Engineer: The surface in question lies on the peptidase M12A domain of the Caenorhabditis elegans zinc metalloproteinase nas-13. It is mostly loops, with a short strand and some helix, and it mixes acidic and hydrophobic side chains. The binder is a nanobody, and numbering runs sequentially along each chain, with no antibody scheme.

The target is: NAVRQTYLKWEQARIPYTISSQYSSYSRSKIAEAIEEYRKKTCIDFSPKSAGDLDYIHIVPDDGCYSLVGRIGGKQPVSLGDGCIQKGIIIHELMHAVGFFHEQSRADRDEYVKINWSNVEAGLQDQFDKYSLNMIDHLGTKYDYGSVMHYAPTAFSKNGKPTIEPIEKNVEIGQRAGFSENDIYKINMLYNCP

The starting nanobody is: QLQLVESGGGLVQPGGSLRLSCEASGFTSGIIYTGWYRQAPGKQRELVAFIFSSGDKRYADSVKGRFTISRDNAKNTVYLQMNSLRPEDTAIYYCAALILRRRRQKEYWGKGTPVTVSS

Predicted starting complex, target first:
Amino acid sequence: NAVRQTYLKWEQARIPYTISSQYSSYSRSKIAEAIEEYRKKTCIDFSPKSAGDLDYIHIVPDDGCYSLVGRIGGKQPVSLGDGCIQKGIIIHELMHAVGFFHEQSRADRDEYVKINWSNVEAGLQDQFDKYSLNMIDHLGTKYDYGSVMHYAPTAFSKNGKPTIEPIEKNVEIGQRAGFSENDIYKINMLYNCP
Amino acid sequence: QLQLVESGGGLVQPGGSLRLSCEASGFTSGIIYTGWYRQAPGKQRELVAFIFSSGDKRYADSVKGRFTISRDNAKNTVYLQMNSLRPEDTAIYYCAALILRRRRQKEYWGKGTPVTVSS
């Protein structure tokens, strides 16, 4: 579920960043904790933007948690607003910026999850679109229910009931504790980490 | 919703030139980039060039120095000037745009315009 095109990857696995001055010291420390997980487990180098860096992420307390996928060029937002200052959620949004779409956007997702369309908020069906293998790379990995990039059961639910359910019994989806083993493997494969 | 219409494809001799156009209509606010992909028979679709909303441009290595992407904002049109064409440039060329809408990235695609480079 990674970007397939090399121009969407960050050069030398380095992601320049800036952080909004609006964040509290607590929020900045949680962001630092998430960045440290990337340093410890991958070769992804989040480091402060210098004057010569034209492409970079700007971490901002906008409305909600979101990020663009991969390096799109210029300043690009990573929003960590109210409710987003948790290590696993920050890891999730930063993993978008690294170059990963959601796990359930995989081309083979219908073999692994069922979408309950009747529970999806009207007008948001496209939030469950699959991506073709022209646009994403599965990096030779199986579908990972435990990925930090997987939707929670009630994502975009209009009534609080599950919109997405695993086909396999006794598995959980939507964890935000941190990287799965396959999350780490995929990042290291995408960037050819040593 | 966004619609993308390509034009300018055709038959051209090796060494010749073509200029492709991609006109955008409908919902065009929030475009992050517009670009060109191509797909030759039996091959995967590959990036050719794109232009960000900032004006930054990116090119595939195979076309650097020969192809130039540009944009006319007044016409909502992105151009691909293709010079020094080679038989291996033969493909269907697709315009694509990446849009941020409702805080989600979504790709839109045109139907394609064929380019044939042969003597």
């Amino acid at each position: 579920n990674a970007v397939r095109q090399t121009y969407l990857k960050w050069e030398q696995a380095r992601i320049p960043y800036t952080i909004s001055s609006q964040y509290s010291s607590y929020s900045r420390s949680k962001i630092a904790e998430a960045i440290e997980e990337y340093r410890k487990k991958t070769c992804i180098d989040f480091s402060p933007k210098s004057a010569g860096d034209l492409d970079y992420i700007h971490i901002v307390p906008d409305d909600g948690c979101y990020s663009l996928v991969g390096r799109i060029g210029g300043k690009q937002p990573v929003s960590l607003g109210d409710g987003c200052i948790q290590k696993g959620i920050i890891i999730h949004e930063l993993m978008h910026a690294v170059g990963f779409f959601h796990e359930q956007s995989r081309a083979d997702r219908d073999e692994y999850v069922k979408i309950n369309w009747s529970n999806v908020e009207a007008g948001l069906q496209d939030q469950f679109d699959k991506y073709s293998l022209n646009m994403i790379d599965h990096l030779g990995t199986k579908y990972d229910y435990g990925s930090v990039m997987h939707y929670a059961p009630t994502a975009f639910s209009k009534n609080g009931k599950p919109t997405i359910e695993p086909i396999e019994k006794n598995v959980e989806i939507g964890q935000r504790a941190g990287f799965s083993e396959n999350d780490i493997y995929k990042i290291n494969m995408l960037y050819n980490c040593p | 919703q966004l619609q993308l219409v390509e034009s300018g494809g055709g038959l051209v001799q090796p060494g010749g030139s073509l200029r492709l156009s991609c006109e955008a209509s409908g919902f065009t606010s929030g475009i992050i980039y517009t670009g060109w992909y191509r797909q030759a028979p039996g091959k995967q679709r590959e990036l050719v060039a794109f232009i960000f909303s900032s004006g930054d441009k990116r090119y595939a290595d195979s076309v650097k120095g020969r192809f130039t992407i540009s944009r006319d904002n007044a016409k909502n049109t992105v151009y691909l000037q293709m010079n020094s064409l080679r038989p291996e440039d033969t493909a269907i060329y697709y315009c694509a745009a990446l849009i941020l809408r409702r805080r989600r990235q979504k790709e839109y695609w045109g139907k394609g315009t064929p380019v044939t480079v042969s003597s």

Analyst: All the structures and binding effects we discuss are computed, and none is a laboratory measurement. The starting nanobody has no reliably predicted position on the target. Each step is compared with the baseline, the best design up to that point.

Engineer: Suppose I say that I32L/L100Y/R104I, spanning CDR1 and CDR3, is expected to impair recognition of the target. True?

Analyst: Not true; predicted recognition improves greatly, and this becomes the baseline. The nanobody now has a defined position. Its L32 rests against target L68 and I72, its Y100 against L68, and its I104 against D126 and Q127. Covering the hydrophobic L68 plausibly helps, but the changes arrive together, so none earns separate credit.

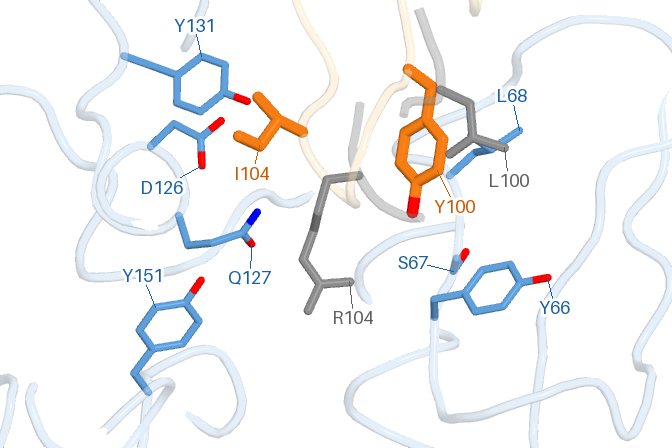
R104I and L100Y near target L68, D126 and Q127, with old side chains gray, new ones orange and target residues blue. The close-ups each come from a single predicted structure, whose polar contacts are dashed; the discussion ignores those that don't recur across predictions.

Engineer: Is the modelled interaction likely to be reinforced by R58Y in CDR2?

Analyst: No, likely undermined, and severely. Binder R58 forms a salt bridge with target D55, which a neutral tyrosine cannot do, and the variant has no dependable placement. That charge pair may be an anchor, and R58 stays.

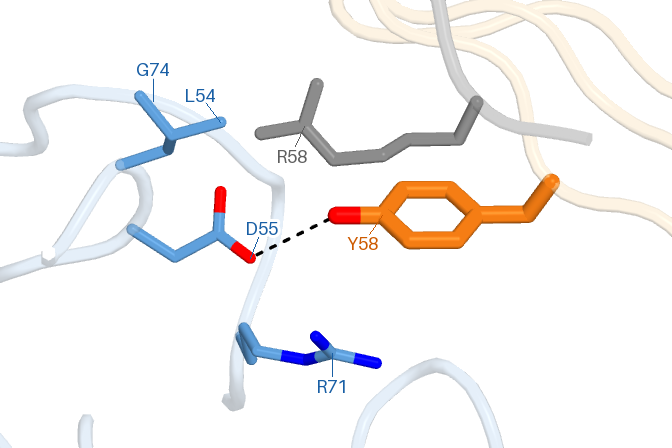
R58Y beside target L54, D55, R71 and G74.

Engineer: Is the Y33R/K106R variant predicted to bind better or worse than the baseline?

Analyst: Better, and both changes carry forward. In CDR1, Y33 touches and hydrogen-bonds to target Y7, whereas R33 lies against target I72 and bonds to its backbone. In CDR3, R106 keeps the lysine's salt bridge with target D129. Binder L32 and F52 lose contact with I72, and binder Y37 loses its bond to Y7, so the contacts alone don't clearly explain the gain.

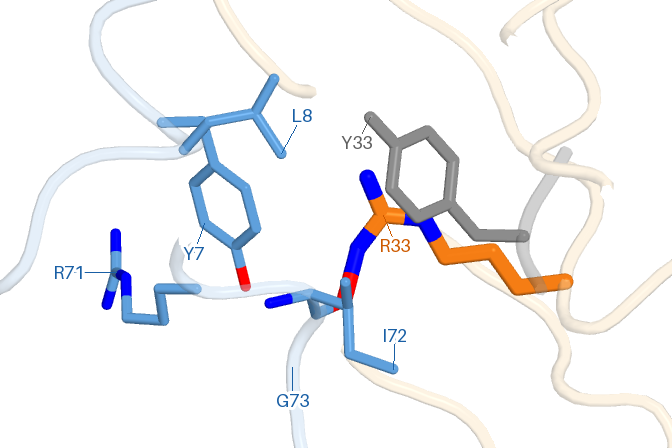
Y33R with target Y7, I72 and G73.

Engineer: With Y100F/R103G, would you expect a stronger or weaker binder?

Analyst: Weaker, as modelled, so the baseline stands. Binder F100 still meets target L68 and adds Y66. Glycine, however, gives up R103's contact with Y66 and its hydrogen bond to the target D63 backbone. Binder R102 also loses its bond to target G123, although binder R106 gains a salt bridge with target D126. I suspect the missing arginine, but this step doesn't isolate it.

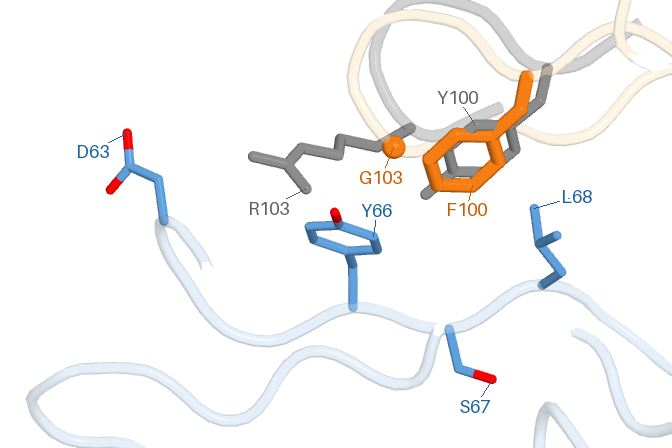
Y100F/R103G with target D63, Y66 and L68.

Engineer: What is your best estimate for restoring arginine with I104R: does it strengthen, weaken or preserve binding?

Analyst: Weakens, by this prediction, and I104 stays. The isoleucine sits against target D126 and Q127. Arginine touches target Q127 and Y131 and hydrogen-bonds to Y131 and the D126 and D129 backbones. Those bonds look attractive, but perhaps they don't repay the cost of stripping water from a charged group.

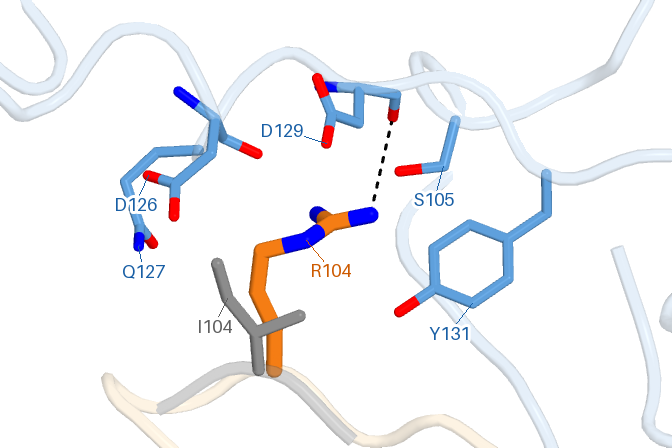
I104R among target D126, Q127, D129 and Y131.

Engineer: My next claim is that R102N, also in CDR3, would impair predicted recognition. True?

Analyst: Not true; computed recognition stays about steady, and the baseline is kept. Asparagine loses the arginine's salt bridge with target D126 and its bond to the G123 backbone, but its own backbone still bonds to target Q127. Either those side-chain contacts are dispensable, or new bonds from binder Y37 to target Y7 and binder E107 to target Q5 compensate.

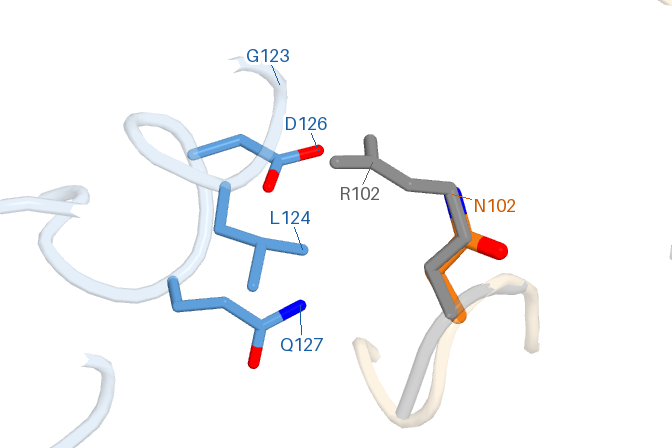
R102N near target G123, D126 and Q127.

Engineer: Is I104R/R106Y likely to reinforce the interaction?

Analyst: No, the prediction leaves it much as is, and neither change is kept. Binder R104 again bonds to Y131 and the target backbone, now including Q127. Binder Y106 trades the salt bridge with target D129 for a hydrogen bond and leans on Y131. Since I104R alone fares worse, the tyrosine appears to offset its cost.

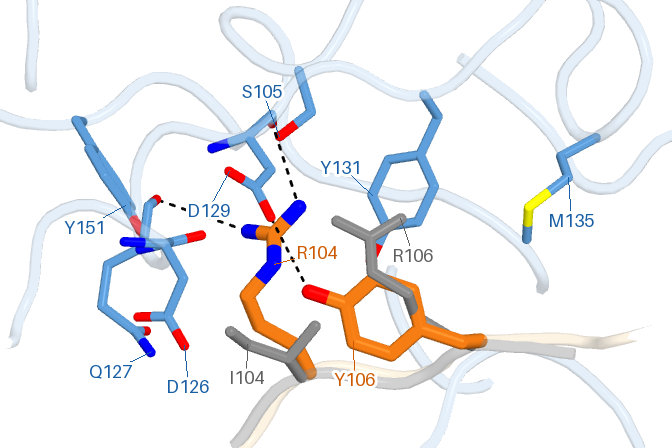
I104R/R106Y with target D126, Q127, D129 and Y131.

Engineer: Would you expect F52H/Y100F to bind better or worse than the baseline?

Analyst: Neither; it is predicted to be about the same, so the baseline holds. In CDR2, F52 rests on target G73, while histidine only grazes I72 and G73. Binder F100 keeps target L68 and adds Y66. The tyrosine hydroxyl seems dispensable, which adds to the suspicion that R103G causes the earlier loss.

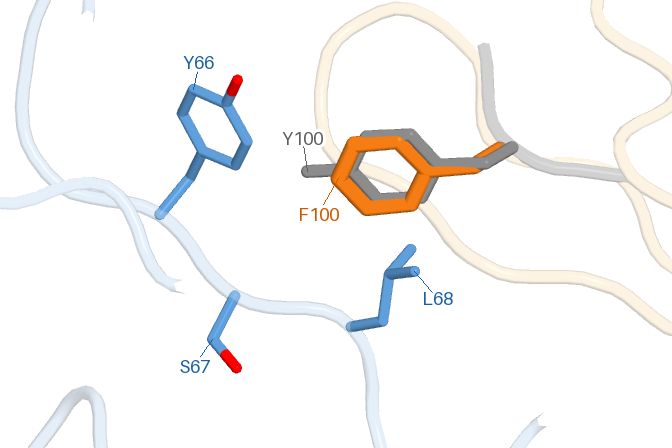
Y100F beside target Y66, S67 and L68.

Engineer: And with F52H/Y100W, would you call the modelled binder stronger or weaker?

Analyst: Neither; it is comparable to before and isn't adopted. Binder H52 again just brushes target I72 and G73. Tryptophan spreads over target Y66, S67 and L68, where tyrosine meets only L68. There seems to be room for a larger ring, but no evident reward.

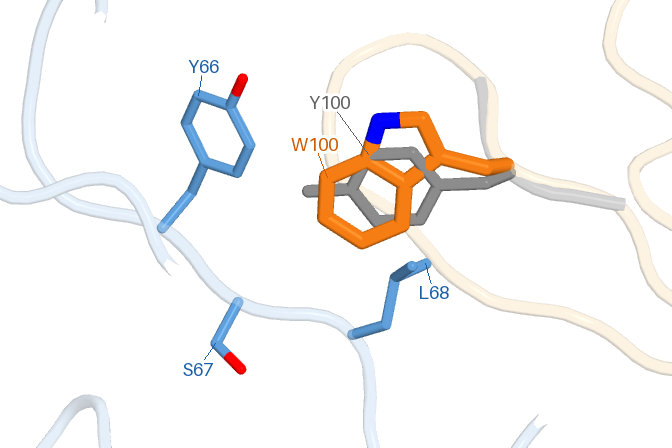
Y100W beside target Y66, S67 and L68.

Engineer: By your best estimate, does R103I strengthen, weaken or preserve binding?

Analyst: It weakens predicted binding sharply, so R103 remains. Isoleucine leaves target D63 and Y66 and settles against target H102, Y151 and F156. Next door, binder R102 loses its links to target G123 and D126. I infer that the long, hydrogen-bonding arginine helps position CDR3, and that new hydrophobic contacts are a poor substitute.

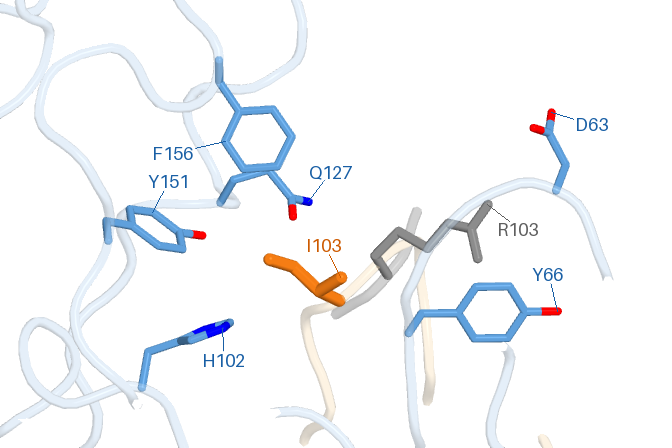
R103I with target D63, Y66, H102, Y151 and F156.

Engineer: True or not: L98Y/Y100L/R103L would be expected to impair recognition?

Analyst: True, predicted recognition is badly impaired, and all three are dropped. In the baseline, these CDR3 residues meet the target at I72, at L68, and at D63 and Y66, respectively. The variant cannot be placed with any certainty. Losing R103 fits the previous step, though the other changes may contribute.

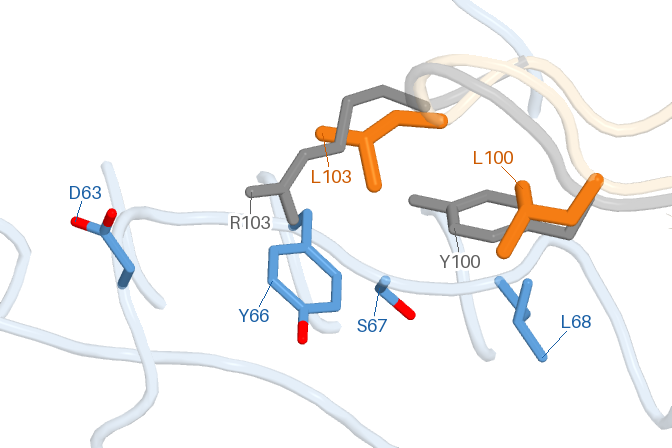
R103L and Y100L near target D63, Y66 and L68.

Engineer: Is the interaction likely to be reinforced by L32Y/R33W/L98V?

Analyst: No, it is predicted to be heavily undermined, and the baseline stays. Binder Y32 keeps target L68 and adds I72 and a bond to the K75 backbone, while binder W33 retains the arginine's contacts with I72. The shorter V98 hardly reaches I72, and binder R58 slips off target L54. Bulkier CDR1 residues or looser packing at 98 could be responsible, but they can't be separated here.

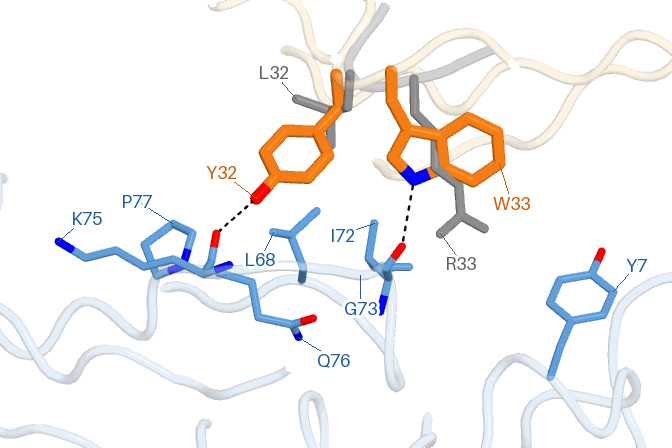
L32Y and R33W with target L68, I72 and K75.

Engineer: Is F52R/R102Q predicted to bind better or worse than the baseline?

Analyst: Worse, so it is set aside. Binder R52 replaces the ring's contact at target G73 with hydrogen bonds to the G73 and K75 backbones. Binder Q102 loses target G123 and D126 but keeps its backbone bond to Q127. Asparagine tolerates those same losses, so a charge at 52 is the likelier problem, though that is unproven.

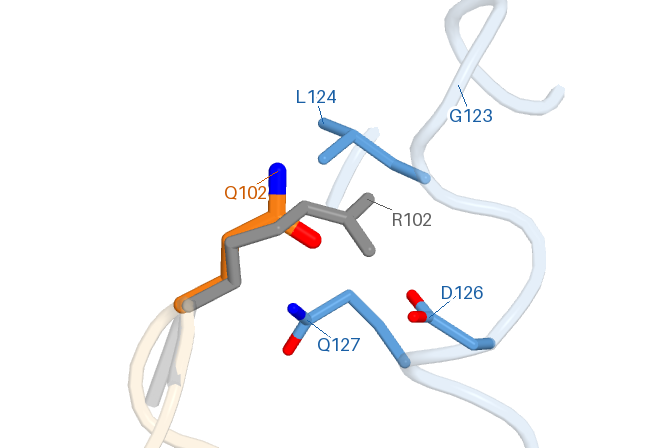
R102Q near target G123, D126 and Q127.

Engineer: If R102L/Q105F/R106W were made, would you expect a stronger or weaker binder?

Analyst: Much weaker, as computed, with no trustworthy placement, so nothing carries forward. Baseline Q105 lies against target V69 and bonds to its backbone, while its own backbone bonds to target Y131. The two arginines pair with target D126 and D129. Each arginine is replaceable in some setting, but making all three positions hydrophobic probably suits this acidic stretch poorly.

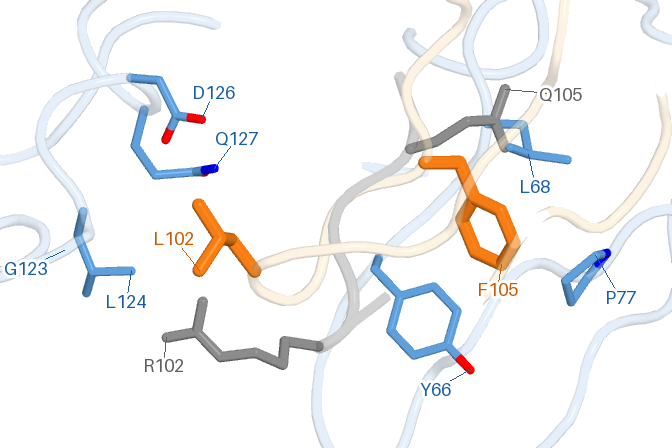
Q105F and R102L, with the old binder laid onto the new pose, near target Y66, L68, D126 and Q127.

Engineer: What is your estimate for R33F/K57I/Y100L: is binding strengthened, weakened or preserved?

Analyst: Greatly weakened, by this prediction, and the baseline is unchanged. Binder F33 touches target Y7 and I72 but lacks the arginine's bond to the I72 backbone. Position 57 in CDR2 makes no lasting contact either way, and binder L100 still meets target L68. Elsewhere, binder R103 loses its bond to target D63, and binder I104 loses target Q127. CDR3 may be disturbed, though no single change can be blamed.

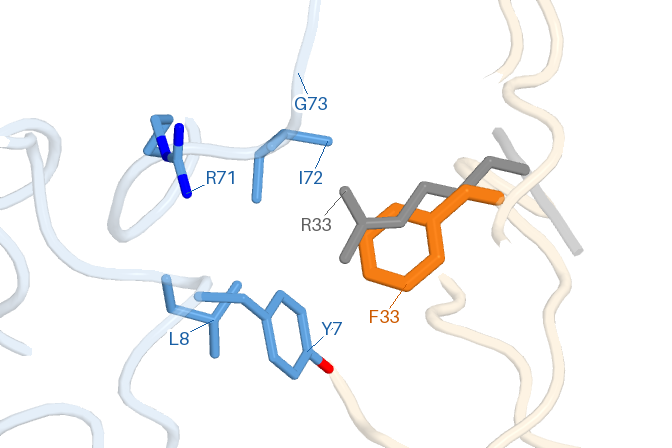
R33F with target Y7, I72 and G73.

Engineer: Suppose I say Y100D/I104R/R106Y would impair modelled recognition. True?

Analyst: True, it is predicted to be impaired, and the set is discarded. Binder R104 and Y106 again engage target D129 and Y131. That pair is neutral by itself, which points to Y100D. The aspartate touches target L68 and hydrogen-bonds to Y66, but binder R103 loses its bond to target D63. A small charged group is probably a poorer neighbour for L68 than a ring is.

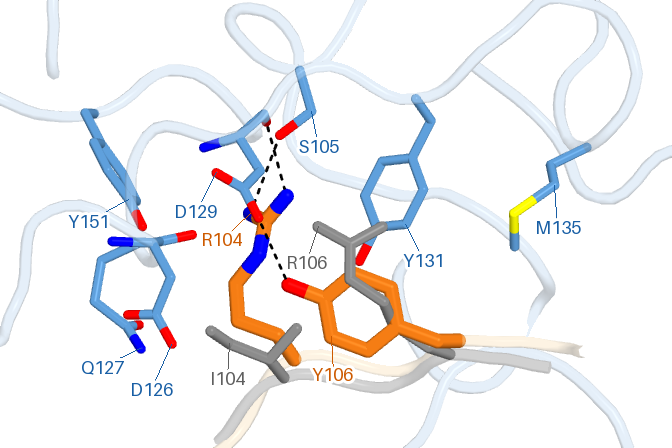
I104R and R106Y among target S105, D126, D129 and Y131.

Engineer: Is F52L likely to reinforce the interaction?

Analyst: Yes, the prediction has it reinforced, and it becomes the baseline. Leucine rests on target G73 just as phenylalanine does. Binder L32 regains target I72, while binder R33 and R58 stop pressing against target I72 and L54, respectively, but keep their polar links. The smaller hydrophobic side chain may let the neighbouring loops settle more comfortably.

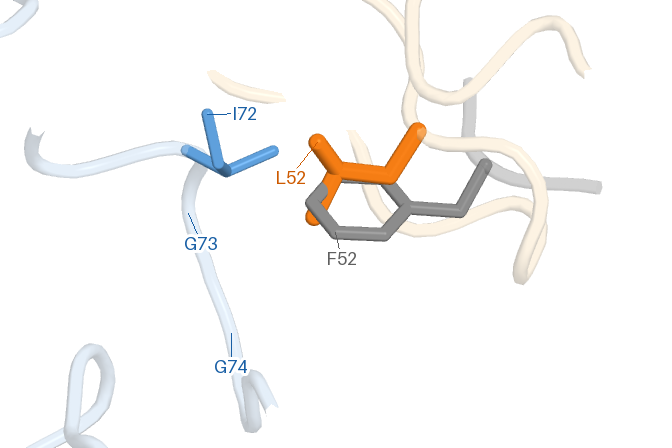
F52L beside target I72, G73 and G74.

Engineer: Which design comes out best overall?

Analyst: The one carrying I32L/Y33R/F52L/L100Y/R104I/K106R. It is predicted to bind far better than the start, and its interface is modelled with confidence.

Its sequence is: QLQLVESGGGLVQPGGSLRLSCEASGFTSGILRTGWYRQAPGKQRELVAFILSSGDKRYADSVKGRFTISRDNAKNTVYLQMNSLRPEDTAIYYCAALIYRRRIQREYWGKGTPVTVSS

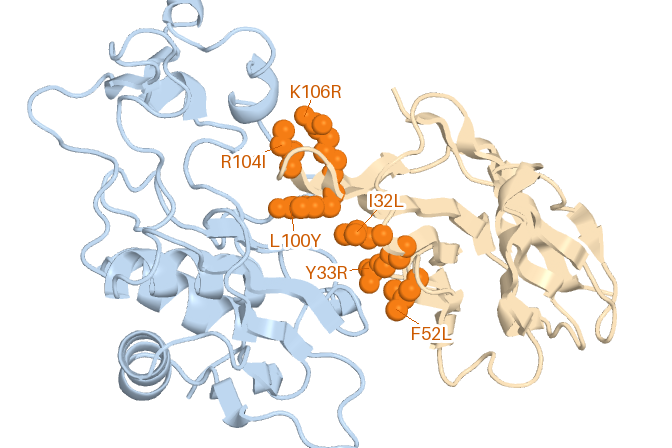
The whole final complex, with the target pale blue, the binder pale orange and side chains that differ from the start as orange spheres.

Engineer: So what does this target want from a binder?

Analyst: The predictions favor hydrophobic cover for target L68, I72 and G73, supplied by leucines at binder positions 32, 52 and 98 and an aromatic ring at 100. They favor arginine at 58 for target D55, arginine at 103 for target D63 and Y66, and isoleucine at 104 against target D126 and Q127. Single changes support the choices at 52, 58, 103 and 104, while the rest are inferred from combinations. Binder R33 and Q105 add hydrogen bonds to the target backbone, and R102 and R106 face its aspartates, with some tolerance for substitution.

The predictions argue against removing R58 or R103, putting aspartate at 100, or making 102, 105 and 106 hydrophobic together. More tentatively, they disfavor rings at 32 and 33 and arginine at 52. Extra hydrogen bonds or broader contact alone are no assurance of better predicted binding.